Reshaping a minibinder for an AMMECR1 domain-containing protein

The starting design was a 63-residue, three-helix minibinder that laid its first helix across an AMMECR1 domain-containing protein from Marinobacterium. Every structure and binding outcome here was computed, and none was measured.

Target sequence: MSFSNQLLGEVHELARQSLLASFGRAVEPDEPKALEAPGCCFVTLTKHGALRGCIGSLEPHRSLARDVIENSRSAAFSDPRFPVLGESELGDLEIEVSILGPHREIRIASEQELLEALEPGIDGLVLVFEGRRATFLPSVWEQLAEPVDFLQALKRKAGLPEQFWSEDMRWYRYGVQRVGGWLIARG

Starting binder: VTKHEVDKLFDGYMDAVLLYSLKNKKAEALFEEVEAVYKAQGGKITPEQFRAFYDRLQEIKAQ

The predicted pose of the binder on its target:
Amino acid sequence: MSFSNQLLGEVHELARQSLLASFGRAVEPDEPKALEAPGCCFVTLTKHGALRGCIGSLEPHRSLARDVIENSRSAAFSDPRFPVLGESELGDLEIEVSILGPHREIRIASEQELLEALEPGIDGLVLVFEGRRATFLPSVWEQLAEPVDFLQALKRKAGLPEQFWSEDMRWYRYGVQRVGGWLIARG
Amino acid sequence: VTKHEVDKLFDGYMDAVLLYSLKNKKAEALFEEVEAVYKAQGGKITPEQFRAFYDRLQEIKAQ
């Protein structure tokens, strides 16, 4: 993943403007040309340090720009865990965008090779096997620091036994870059 | 809320329950129940079901 700090700032600004436009506090944002390639992100809203909404895409299905816009709005208005975001809350919100990098297949001959290849704290991991698909974001390493624990939990998430291994399993890694800040500038 | 958006929220919820289940038997039982419902519905959860499951995890964590 190689987004510059300037481009990350553009991602954050796009997320901010998409929410502010929904309340009539900004014009509807154009999709920046720099963000037109397919990509995916998570948008996280926090209020007073607590989760307020979080919507994301695990795989690209639209431009990164469109994914940022739509996931920002969905986190605010369509997260069933929380009430629809009200205008009175805007001054208390932080908004963070997590941009997922491209999936790269991990070519290995054994589970031991996979365990040795994984980078704790860095790798997002995807497992694909016979119609089963499961993924962990890199943040899961914070709770499952050991590669063996991380891998066993991902297999369980996929509905497989923790000790299961097959040469037909496919494994992919990806990175994540984050940018965040206040929705409304603080003076 | 589209089906695509609910599916993404559910993935993050499953992670939270799974990770908490490593140290809490009520969370382990919840994970098994949620997994069974998810499978029985062809890999789908309604927004109403998701909200109910979310609330149950929060209740377990509040102990």

Early in helix 1, binder H4, E5, K8 and L9 met the target around I55, H61, S74 and P80. Further along, D11, D15, L18 and L19 faced a region including target F136, L144 and K157. Helix 2 placed F31 against target R156, while helix 3 brought F50, R51 and Y54 to the target loop carrying P80 and R81. Each variant was made from the best design so far, the incumbent, and compared with it.

1. D11K reversed the charge of an aspartate that touched target L58 and formed a salt bridge with K157. Predicted binding was weaker, and the model could not place the binder reliably. Replacing an attraction to K157 with a repulsion was the likely cause.

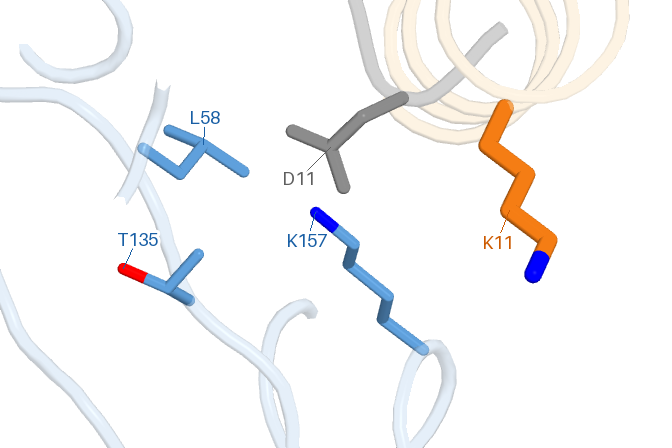
D11K is shown with the old side chain in gray, the new one in orange, and target L58, T135 and K157 in blue. These views use one predicted model apiece and draw its polar contacts as dashes; a bond that most other predictions lack is treated as absent in the text.

2. H4Q replaced a histidine resting against target H61. The modelled interaction stayed about the same, so H4 remained. Q4 found no lasting partner, suggesting that the H61 contact contributed little.

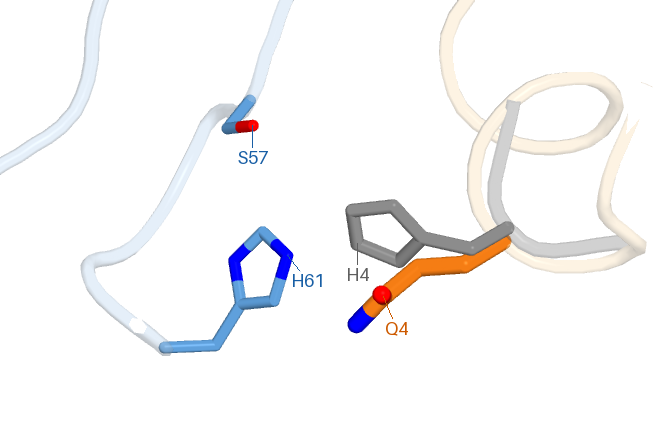
H4Q is shown beside target S57 and H61.

3. K8I put a branched hydrocarbon in place of a lysine lying along target G56 and S57. This was expected to enhance affinity, and the variant became the incumbent. I8 met target F42 and L58 instead, and binder E5 reached I55, although L9, D11 and L18 lost some packing. The hydrophobic patch probably suited isoleucine better than a charged side chain.

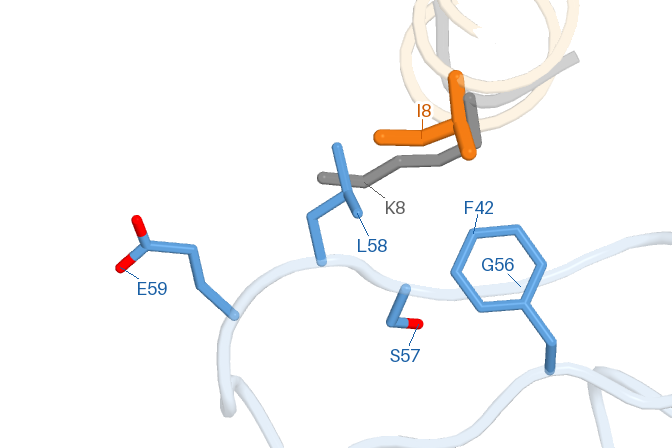
K8I is shown among target F42, G56, S57, L58 and E59.

4. L18P/L19M changed neighboring leucines, the first against target R156 and K157, the second against V140, Q143 and L144. The variant was expected to be a much weaker binder. No dependable pose emerged. Proline lacks the backbone hydrogen that a helix needs and may have disrupted helix 1, but neither substitution was tested alone.

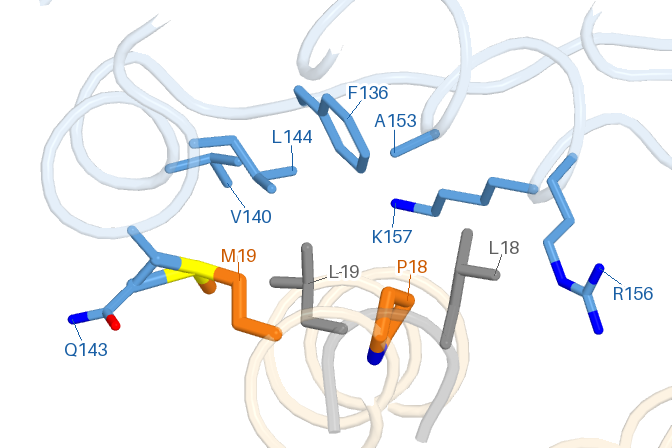
L18P/L19M is shown with target residues including V140, Q143, L144, R156 and K157.

5. F31R exchanged a phenylalanine that only grazed target R156 for arginine. Predicted binding was essentially unchanged, and F31 stayed. R31 brought a positive charge close to R156, but binder E28 formed a salt bridge with that same residue, perhaps offsetting the repulsion.

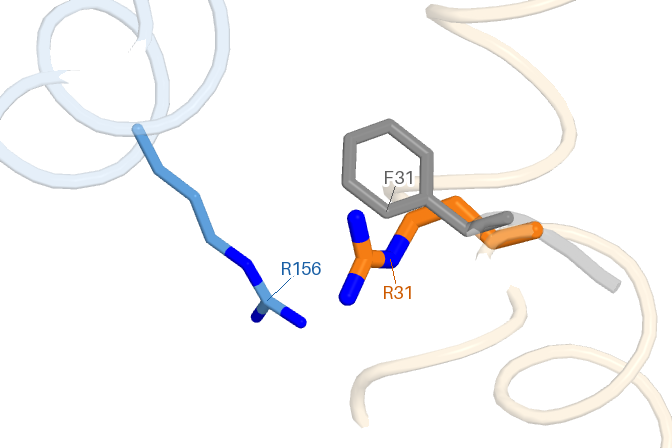
F31R is shown next to target R156.

6. E5I/L18D replaced a glutamate that touched target I55 and hydrogen-bonded to S74, along with the leucine against R156 and K157. By the model, this variant was far less likely to bind. Its placement was too uncertain to read contacts from. Losing the hydrogen bond, losing leucine's packing, or both could have been responsible.

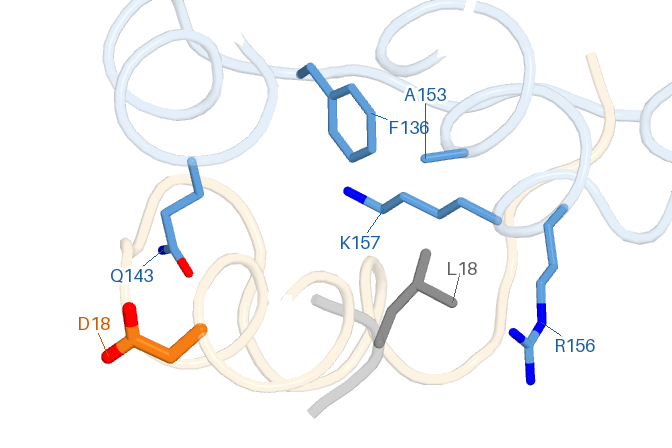
L18D is shown near target F136, A153, R156 and K157, with the variant laid onto the earlier design's pose.

7. E5Q removed the charge from that same glutamate beside target I55 and S74. Expected affinity hardly moved, and E5 was retained. Q5 preserved both the packing and the hydrogen bond, so the negative charge appeared dispensable.

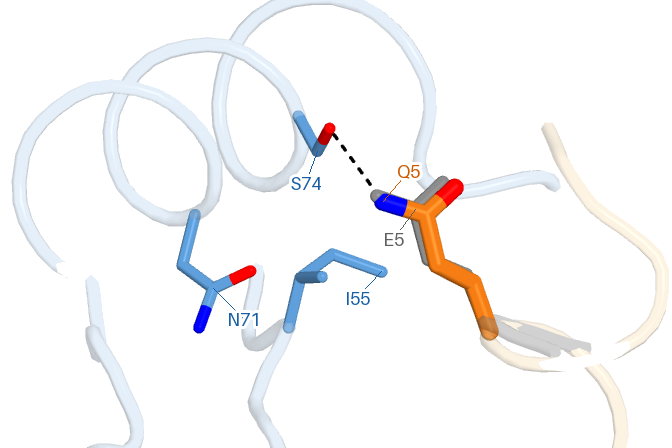
E5Q is shown with target I55, N71 and S74.

8. L9Y introduced an aromatic ring where leucine contacted target I55 and P80. The modelled interaction got much weaker, with no well-defined binding arrangement. Tyrosine was probably too bulky for the space between the target's strand and loop.

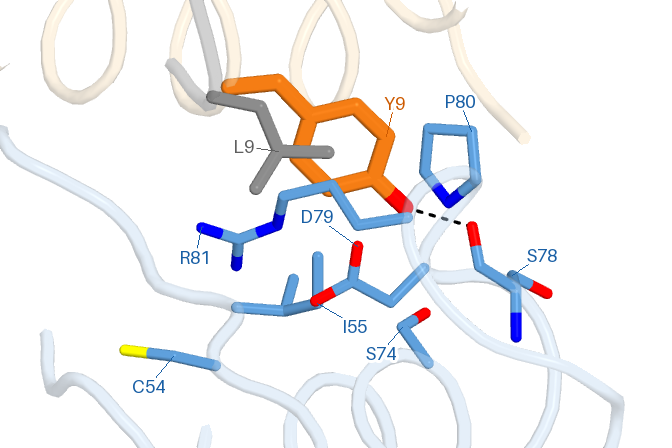
L9Y is shown among target residues including I55, D79, P80 and R81.

9. V1Y enlarged the binder's first residue, which leaned on target S78. The substitution was expected to reduce affinity. Yet Y1 kept S78 and also reached P80, and packing increased elsewhere, so the contacts did not explain the decline.

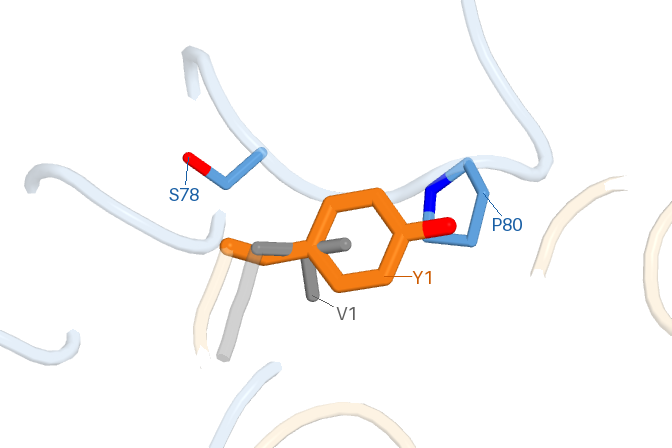
V1Y is shown beside target S78 and P80.

10. D11Q put a neutral amide in place of the aspartate paired with target K157. A weaker binder was predicted. Q11 only brushed K157, and a new contact between binder L22 and target L144 apparently did not compensate. Together with D11K, this suggested that the salt bridge mattered.

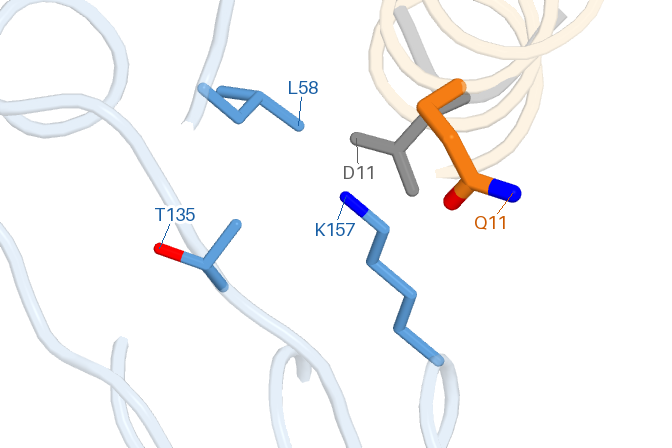
D11Q is shown with target L58, T135 and K157.

11. D15T replaced the other aspartate bridged to target K157, one that also lay against F136. Predicted binding was much stronger, and the incumbent now carried K8I/D15T. T15 stayed against F136 and hydrogen-bonded to K157. Binder D11 gained a backbone hydrogen bond with K157, while V1 reached target P80 and L18 reached A153. Threonine plausibly offered K157 a polar partner without the cost of burying a charge beside an aromatic ring.

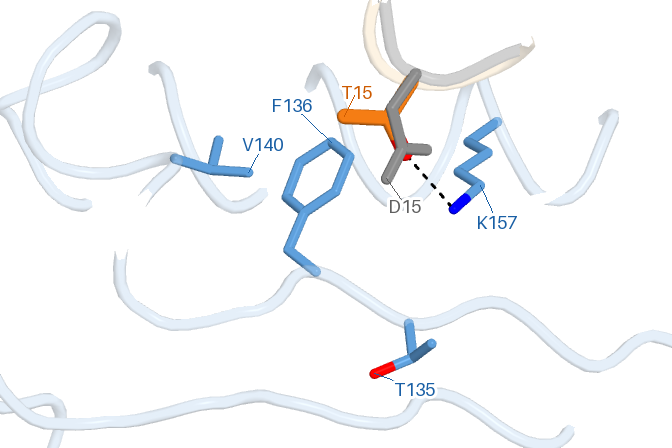
D15T is shown among target T135, F136, V140 and K157.

12. L9A trimmed the leucine touching target I55 and P80 to a methyl group. The model found this variant about as likely to bind, and the incumbent stood. A9 kept only P80, and D11 lost its backbone hydrogen bond. However, binder H4 bonded to the backbone of target G56, and E5 settled against S74 and S78, so gains and losses may have balanced.

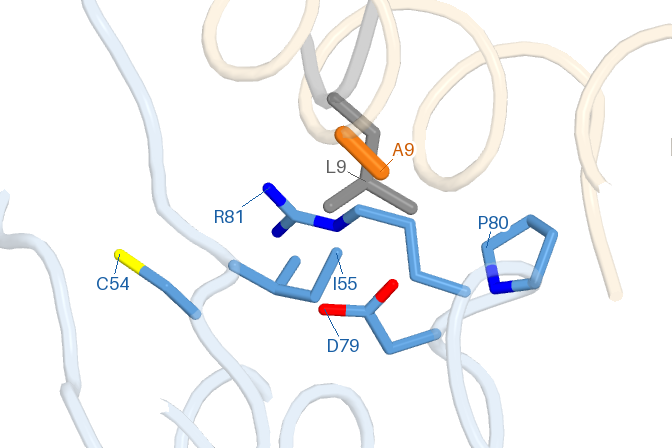
L9A is shown with target C54, I55, D79, P80 and R81.

13. F31I swapped the ring resting on target R156 for a shorter, branched side chain. This was expected to reduce affinity sharply. I31 scarcely reached R156, suggesting that the ring's broad face had supplied useful contact. The D11 backbone hydrogen bond also disappeared, but L9A had lost it with no net penalty.

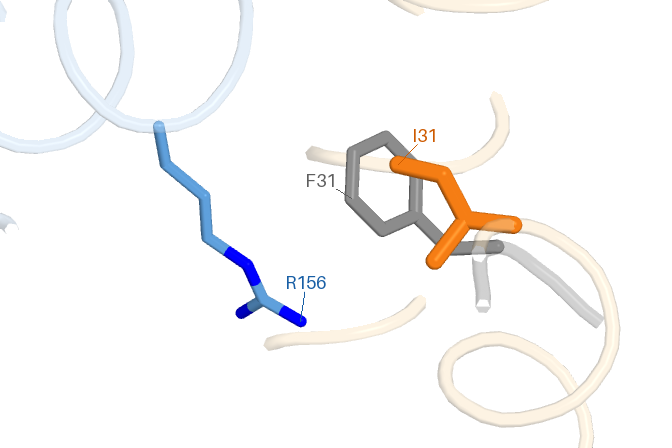
F31I is shown beside target R156.

14. F31A cut the same phenylalanine on target R156 back to alanine. Predicted binding was far weaker. A31 made no persistent contact with the target. Since arginine had been tolerated in an earlier incumbent, the position seemed to need reach or a flat end group more than aromaticity itself.

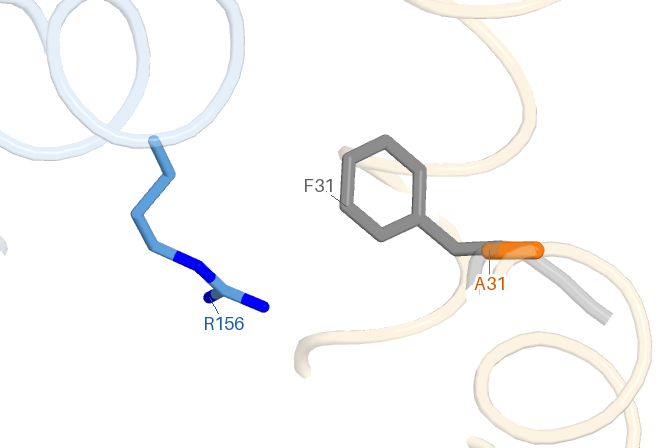
F31A is shown with target R156.

15. L9A/F50V shortened both the leucine against target I55 and P80 and the helix 3 phenylalanine against P80 and R81. The modelled interaction got stronger, and both substitutions joined the incumbent. A9 touched P80 and R81, V50 touched P80, and the H4 and E5 contacts seen with L9A returned. Because L9A alone had been neutral, F50V appeared to supply the gain, at least alongside A9. Smaller side chains may have let the target loop fit more comfortably.

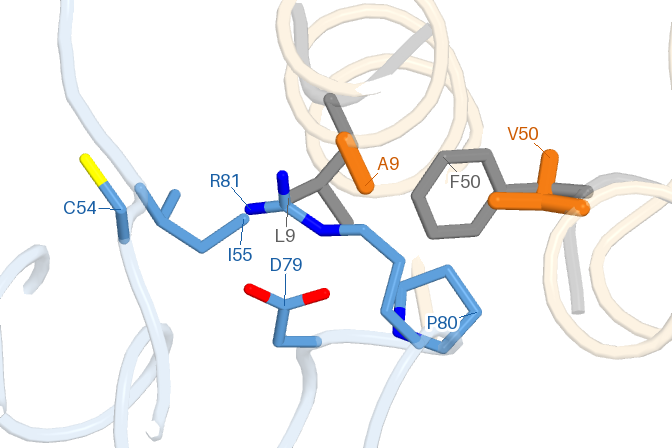
L9A/F50V is shown among target C54, I55, D79, P80 and R81.

16. A9D/R51S changed the alanine beside target P80 and R81, plus an arginine that stretched along P80 to P83 and hydrogen-bonded to the R81 backbone. The result was expected to be a far weaker binder. D9 had no stable contact, S51 only skimmed P80, and the binder shifted, losing its hydrogen bonds to target G56 and S74. Either a charge beside proline or the loss of arginine's long reach could have unsettled the fit, and the two effects could not be separated.

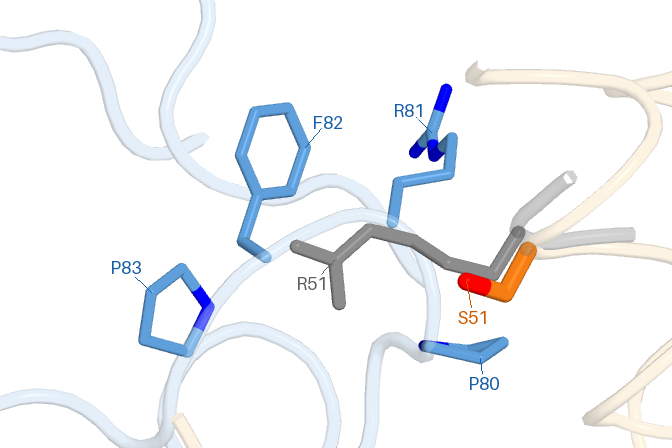
R51S is shown beside target P80, R81, F82 and P83.

The best design overall was variant 15, carrying K8I/L9A/D15T/F50V. It was expected to be a much stronger binder than the start, and its interface was modelled with confidence.

Final binder: VTKHEVDIAFDGYMTAVLLYSLKNKKAEALFEEVEAVYKAQGGKITPEQVRAFYDRLQEIKAQ

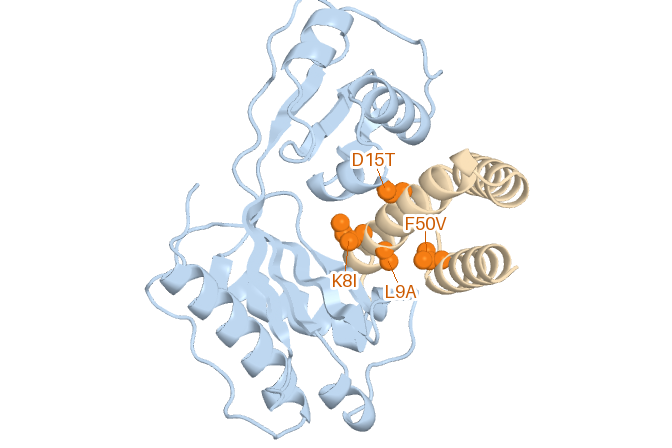
The whole final complex is shown with the target in pale blue, the binder in pale orange, and the side chains that differ from the start as orange spheres.

For this target, the predictions favored an interface carried by helix 1: a hydrophobic residue at binder position 8 against target F42, an acid at 11 paired with K157, and a small, neutral hydrogen-bonding residue at 15 beside F136. Position 5 accepted either glutamate or glutamine as a partner for target S74, and position 4 tolerated glutamine. Leucines remained at 18 and 19, near target R156 and L144 respectively, though they were only varied in double substitutions.

On the supporting helices, the model preferred a long side chain such as phenylalanine at 31 to reach target R156. At the target's P80 loop it favored valine at 50 together with alanine at 9, with binder R51 running alongside. The predictions argued against removing the acid at 11, shortening 31, or placing tyrosine at 1 or 9. Proline or aspartate at 18, aspartate at 9 and serine at 51 also looked worth avoiding, although that evidence came only from paired substitutions.